# Editing a nanobody against a Patescibacteria toxin

Target, a toxin from the Patescibacteria group: MDVQIDIKKVTIEFNEEKNLLLRETRGIGFEEAIKAINNGNILDDRQHKNIKKYPKQRIIVVKIKNYVYAIPYIFNQKKRSIFLKTVYPSRVFTKKYLK

Starting binder, a 126-residue nanobody (VHH): QVQLVESGGGLVQPGGSLRLSCAASGFSFSSSPFRWMGWFRQAPGQGLEAVAAILGLLDRTYYADSVKGRFTISRDNSKNTLYLQMNSLRAEDTAVYYCAALRGLIGTDNVRIDYWGQGTLVTVSS

A model of the two together, with the target as the first chain:
């Protein structure tokens, strides 16, 4: 089954210092998240649960290997850019979206 | 309230063409850039078959092997409308076609339909 992404029309950005911290503390960073997005391993695009604190953030839900990760992000439609805030594994989403 | 309304079905001869439309309301294609939208079909006595899907912002597509090269999925975000262009129609394309908002890994058993419409009948017969 062929799934193709044209990422040339979208810029994906993230904070480099945050990425280093994620890799040190969790063993994965934004590179793995971007790879999942590019491969179409996207399970959902949902509103951030804390609307009051993060009213402009949404969450991309992705599969990386056999586990599900949440990626809070902000989309700037004018710039066609997506800023990734963080990436974290979710046991709740793994149960919800796998099986 | 999310609503999906299909139109454009009808009777057509083998080799003919039809264009299906799906007007969405209650959500916007533009505001969920990683949401999959798609078309499913159900022939008499058969289960649901995924036909085609498109991922919002990224214009990434999926097609079932049975329709590759004949069908084209597209969307118009300004009209909040999904399309299916069906060319070179065959008798086995006869089915009720449904527009759907999806979750999960498109093209696998791990796909869930969040919303879908009432369907539009396509009959391919000489």

Residues are numbered sequentially along each chain, not by an antibody scheme. Every structure and outcome here comes from prediction, and none from measurement.

In the starting model, all three binding loops reach the target. From CDR1, Pro33 lies against target Tyr73 and Phe75, while Phe34 sits among Ile37, Ile42, Asp45, Ile60, Tyr73 and Ile82. CDR2 brings leucines to target Ile5, Val10, Ile42 and Phe75, alongside polar contacts from its own Asp59 and Arg60. CDR3 meets target Asn41, Leu43, Asp44 and Tyr97, with binder Arg103 forming a salt bridge to Asp44.

## 1. p.Pro33Lys

With p.Pro33Lys, the predicted affinity of the binder for the target falls. In CDR1, the proline ring rests against the aromatic rings of target Tyr73 and Phe75, whereas the lysine variant cannot be placed on the target reliably. A flexible, charged chain is probably a poor substitute for a compact ring that also restrains the loop. The starting sequence remains the best design so far.

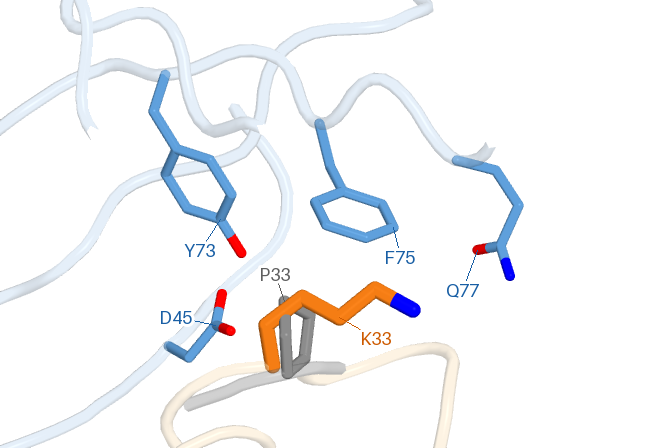
Close-up of p.Pro33Lys, with the old side chain in gray, the new one in orange and target Asp45, Tyr73, Phe75 and Gln77 in blue. Only one of the repeated predictions is pictured each time, with dashes for its possible hydrogen bonds; the text goes by what most predictions agree on, which may be fewer bonds.

## 2. p.Leu102Phe

Status of p.Leu102Phe: predicted affinity improved over the best design so far. Neither side chain keeps a contact with the target from this CDR3 position, but the pose shifts. Binder Ser32 loses its hydrogen bond to target Arg58, Asp59 its salt bridge to Lys9, and Arg60 its contact with Ile5. These losses do not explain the gain, which may come from the larger ring reshaping the loop. Phe102 is carried forward.

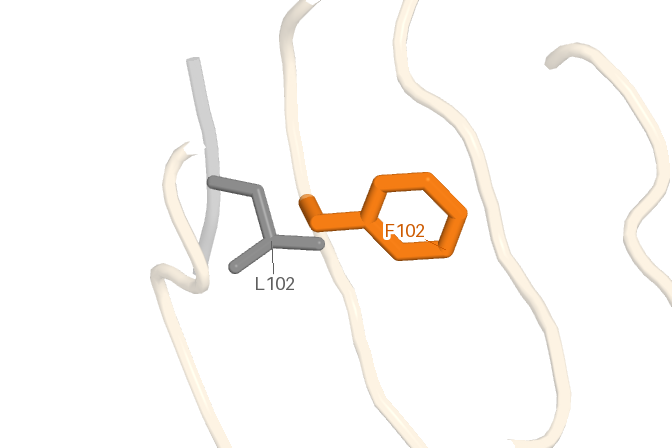
The p.Leu102Phe edit, with no target residue near enough to draw.

## 3. p.Ser32Thr

If p.Ser32Thr is tested, it is expected to come out about level with the best design so far. Serine and threonine both just graze target Asp45 from CDR1, so the added methyl group seems to make little difference. The edit is not kept.

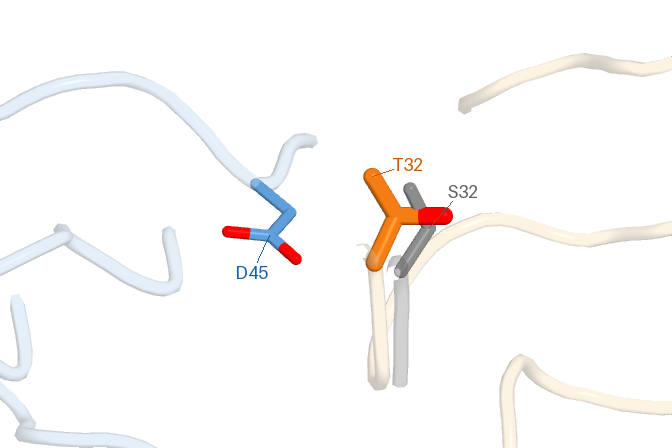
The p.Ser32Thr edit beside target Asp45.

## 4. p.Ser31Asp + p.Ser32Thr + p.Arg60Leu

Given p.Ser31Asp + p.Ser32Thr + p.Arg60Leu, modelled binding rises. In CDR1, position 31 trades a faint contact with target Phe75 for one with Gln77, and Thr32 brushes Arg58 as well as Asp45. In CDR2, Leu60 stays against target Asn38 but gives up the arginine's hydrogen bond to that residue's backbone. Binder Trp36 also comes into contact with target Gly40.

Adding an aspartate and removing an arginine makes the binder more negative, which might suit a site bearing Lys8, Arg58 and Arg80. Thr32 alone is about neutral, but the contributions within this combination cannot be separated. All three edits are carried forward.

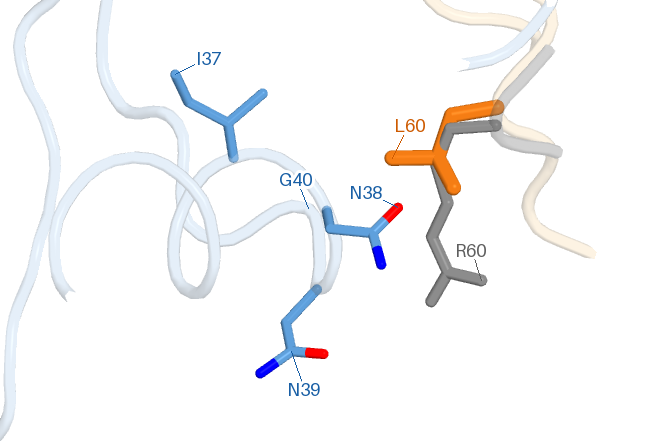
The p.Arg60Leu edit beside target Ile37, Asn38, Asn39 and Gly40.

## 5. p.Phe34Gln

Compared with the best design so far, p.Phe34Gln produces much looser predicted binding. The CDR1 phenylalanine occupies a largely hydrophobic pocket lined by target Ile37, Ile42, Ile60, Tyr73 and Ile82, and its backbone hydrogen-bonds to Asp45. With glutamine, no dependable pose emerges. A polar amide probably cannot replace the ring's nonpolar surface and is costly to bury among isoleucines. Phe34 stays.

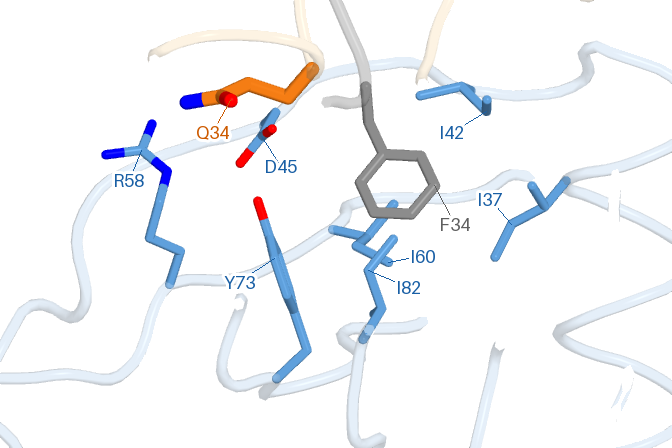
The p.Phe34Gln variant laid onto the earlier pose, among target Ile37, Ile42, Asp45, Ile60, Tyr73 and Ile82.

## 6. p.Leu55Asp

p.Leu55Asp: a much worse binder, by prediction. Leu55 in CDR2 lies against target Ile42, which also contacts binder Phe34. The aspartate variant has no well-defined placement, plausibly because a carboxylate would have to shed water beside a hydrocarbon side chain that offers no polar partner. Leu55 is retained.

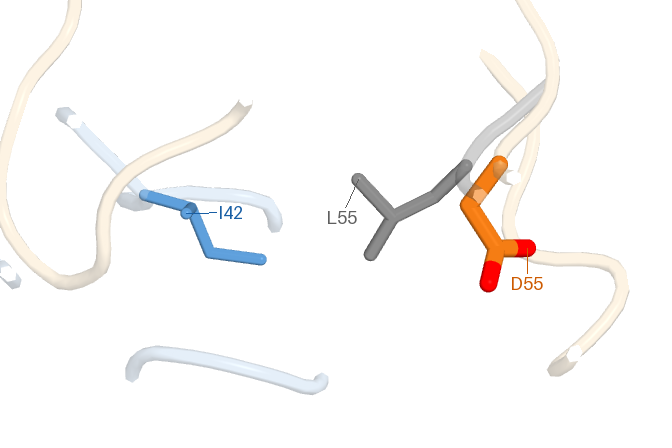
The p.Leu55Asp variant laid onto the earlier pose, next to target Ile42.

## 7. p.Ser28Thr

With p.Ser28Thr, computed affinity rises. Neither residue at this CDR1 position makes a lasting contact with the target, and elsewhere binder Trp36 loses its contact with target Gly40. The contacts do not account for the improvement, though the branched threonine could influence loop shape. Thr28 joins the best design so far.

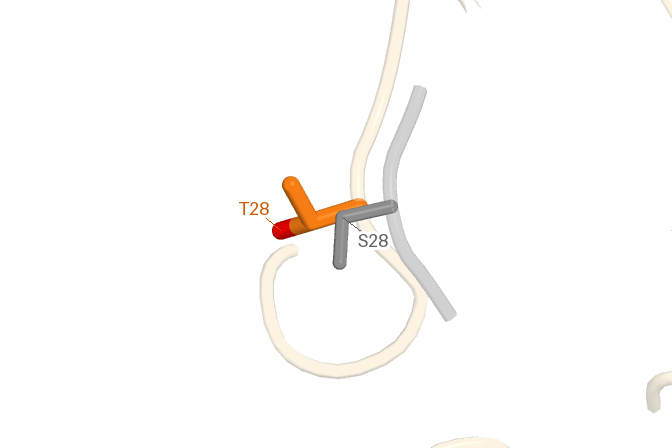
The p.Ser28Thr edit, with no target residue within drawing distance.

## 8. p.Leu57Met

Status of p.Leu57Met: predicted affinity diminished versus the best design so far. Leu57 in CDR2 spans target Val10 and Phe75, whereas methionine keeps only Phe75. A new hydrogen bond from binder Ser30 to target Gln77 apparently does not compensate. The branched leucine seems to fit this surface better than a linear chain of similar size, and it stays.

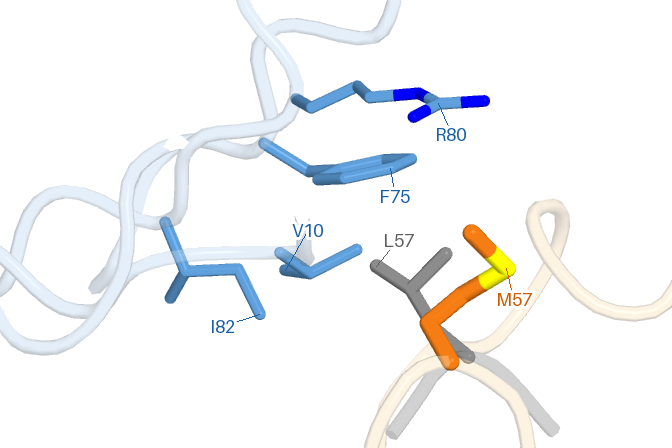
The p.Leu57Met edit with target Val10, Phe75, Arg80 and Ile82.

## 9. p.Leu105Arg

If p.Leu105Arg is tested, it is expected to finish far behind the best design so far. Leu105 in CDR3 rests on target Asn41 and Leu43. Arginine hydrogen-bonds to Asn41 instead, but brings its positive charge close to target Lys63.

Elsewhere, binder Ser30 gains a hydrogen bond to target Gln77, while Thr32 loses its packing against Asp45, Leu57 its contact with Val10, and Arg112 its hydrogen bond to the Leu43 backbone. Repulsion and lost packing probably outweigh the new bonds. The edit is dropped.

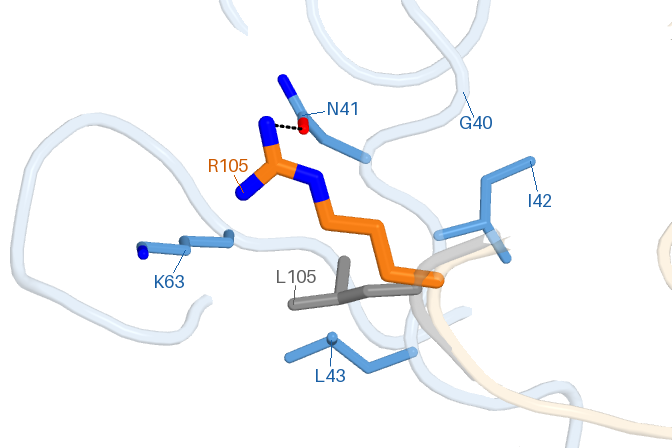
The p.Leu105Arg edit near target Asn41, Leu43 and Lys63.

## 10. p.Leu105Trp

Given p.Leu105Trp, predicted binding drops sharply. Where leucine sits against target Asn41 and Leu43, tryptophan yields no trustworthy pose. This replacement is uncharged, so the bulk of the indole is the likelier difficulty. Leu105 remains.

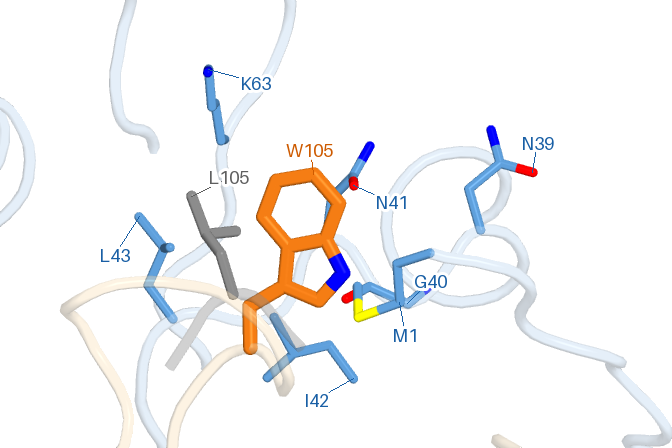
The p.Leu105Trp edit with target Met1, Asn39 through Leu43, and Lys63.

## 11. p.Leu105Phe

Against the best design so far, p.Leu105Phe produces far looser modelled binding. The ring keeps target Asn41 and Leu43 and also reaches Gly40, Ile42 and Lys63. CDR1 adjusts too: binder Ser30 hydrogen-bonds to target Gln77, Pro33 reaches Ile82, and Thr32 exchanges packing against Asp45 for a hydrogen bond. However, binder Phe34 loses its backbone hydrogen bond to Asp45.

Broader contact need not mean a better fit. Together, the arginine, tryptophan and phenylalanine variants suggest that side chains larger than leucine disturb the seating of the binder. The edit is not kept.

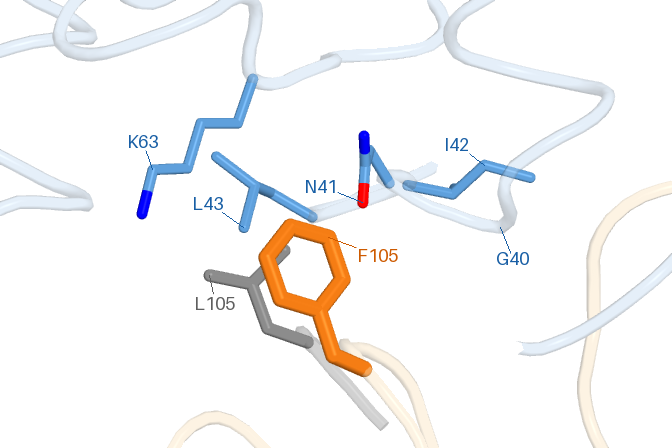
The p.Leu105Phe edit with target Gly40 through Leu43, and Lys63.

## 12. p.Asp31Gly

p.Asp31Gly: a far worse predicted binder. Asp31 in CDR1 only skims target Arg58, and glycine only skims Gln77. Packing is lost between binder Thr32 and target Asp45, and between binder Arg112 and target Tyr97. The faint direct contacts hardly explain so large an effect. Glycine may loosen the loop, and it may also remove a longer-range attraction to Arg58. Asp31 is retained.

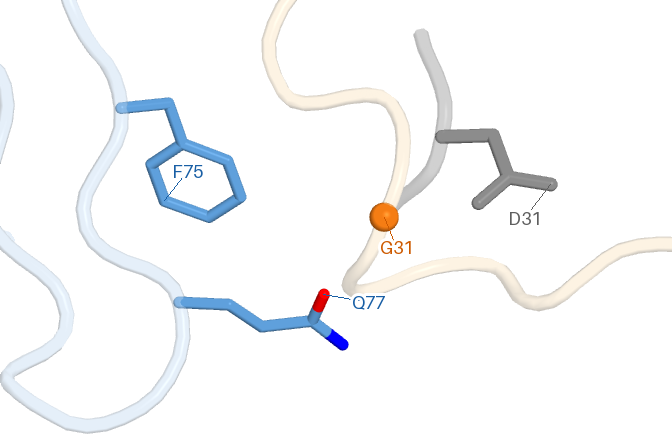
The p.Asp31Gly edit near target Phe75 and Gln77.

## 13. p.Ser30Gln + p.Phe34Ala + p.Arg112Lys

With p.Ser30Gln + p.Phe34Ala + p.Arg112Lys, predicted affinity falls steeply. In CDR1, Gln30 grazes target Phe75 and Gln77 much as serine does. Ala34 keeps the backbone hydrogen bond to target Asp45 and contacts with Ile42, Asp45 and Ile60, but no longer reaches Ile37, Tyr73 or Ile82. In CDR3, Lys112 loses both the arginine's hydrogen bond to the target Leu43 backbone and its contact with Tyr97.

Binder Pro33, Trp36 and Leu105 pick up target Ile82, Gly40 and Lys63, respectively, while Thr32 loses its packing against Asp45. The underfilled pocket and the missing guanidinium group are both plausible causes, but this variant isolates neither. None of the edits is kept.

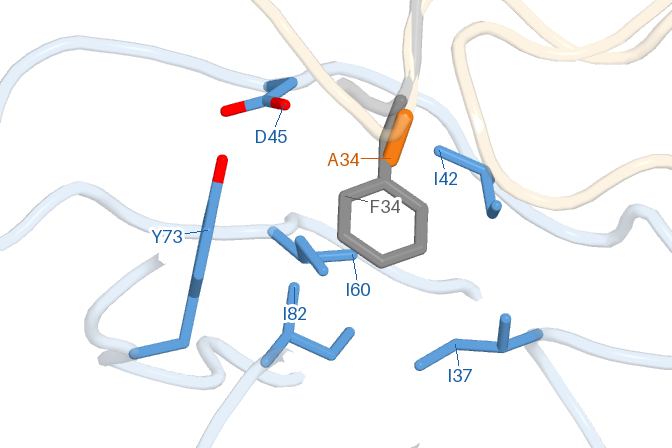
The p.Phe34Ala edit among target Ile37, Ile42, Asp45, Ile60, Tyr73 and Ile82.

## 14. p.Ile106Ser

Status of p.Ile106Ser: computed affinity greatly diminished versus the best design so far. Ile106 in CDR3 makes only glancing contact with target Gly40, yet the serine variant's position on the target is uncertain. That contact explains little, and the isoleucine may instead support the loop next to binder Leu105. Ile106 stays.

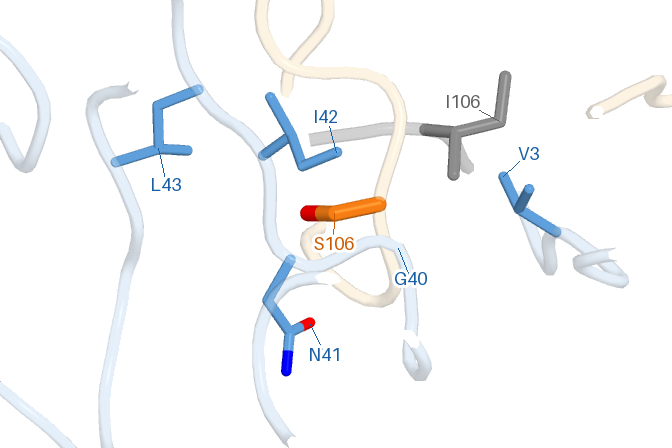
The p.Ile106Ser edit with target Val3 and Gly40 through Leu43.

## 15. p.Asn110Asp

If p.Asn110Asp is tested, it is predicted to trail the best design so far by a wide margin. Asn110 in CDR3 hydrogen-bonds to the backbone of target Tyr97, while aspartate holds no consistent contact. An amide can donate a hydrogen bond to a backbone carbonyl and a carboxylate cannot, which probably explains the difference.

Binder Arg112 also loses its hold on target Leu43 and Tyr97. New contacts from binder Trp36 to Gly40 and from Leu105 to Lys63 do not appear to make up for this. The edit is discarded.

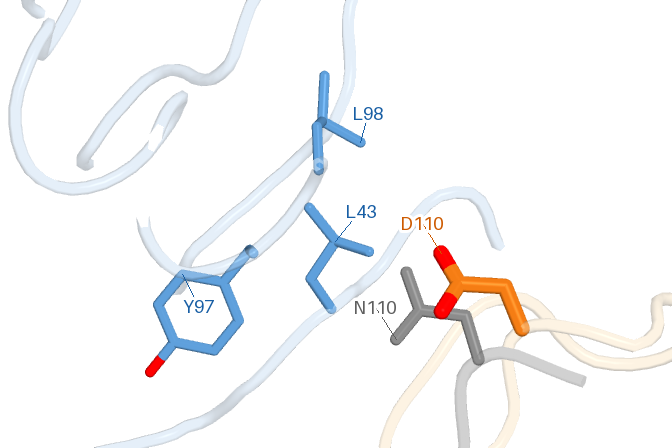
The p.Asn110Asp edit near target Leu43, Tyr97 and Leu98.

## 16. p.Pro33Arg

Given p.Pro33Arg, modelled binding drops a long way. The proline's contacts with target Tyr73 and Phe75 give way to contact with Arg58, placing like charges together. The pose shifts, binder Thr32 loses its packing against target Asp45, and binder Arg112 loses its hydrogen bond to the Leu43 backbone. As with lysine here, the cause could be the lost ring, the added positive charge or both. Pro33 is retained.

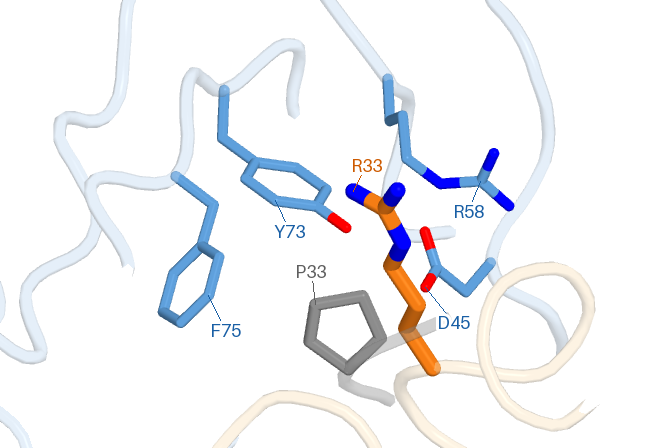
The p.Pro33Arg edit with target Asp45, Arg58, Tyr73 and Phe75.

## The resulting design

The best design overall is variant 7, which carries p.Ser28Thr + p.Ser31Asp + p.Ser32Thr + p.Arg60Leu + p.Leu102Phe. It is predicted to bind far better than the start, and its interface is modelled with confidence.

Final sequence: QVQLVESGGGLVQPGGSLRLSCAASGFTFSDTPFRWMGWFRQAPGQGLEAVAAILGLLDLTYYADSVKGRFTISRDNSKNTLYLQMNSLRAEDTAVYYCAAFRGLIGTDNVRIDYWGQGTLVTVSS

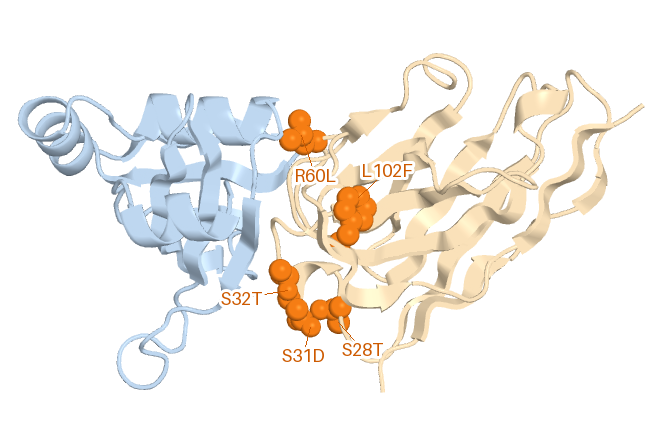
The whole final complex, with the target in pale blue, the binder in pale orange and the side chains that differ from the start as orange spheres.

## What this target wants from a binder

The predictions favor a closely fitted hydrophobic center. Binder Phe34 fills the target's isoleucine-rich pocket, and Pro33 lies against target Tyr73 and Phe75. Leucines surround them: binder Leu55 on target Ile42, Leu57 on Val10 and Phe75, and Leu105 on Asn41 and Leu43.

In CDR3, they favor hydrogen-bond donors facing the target backbone: Asn110 to Tyr97 and, less certainly, Arg112 to Leu43. Binder Arg103 pairs with target Asp44, and binder Leu58 covers Val10 and Ile82, though neither is varied.

They also favor several binder residues with little or no direct contact: Thr28, Asp31, Phe102 and Ile106, possibly through loop shape or charge. Thr32 and Leu60 are supported as gains only within a combination.

The changes to avoid, on these predictions, are positive side chains at 33 or 105, aromatic bulk at 105, glutamine or possibly alanine at 34, aspartate at 55 or 110, methionine at 57, glycine at 31 and serine at 106.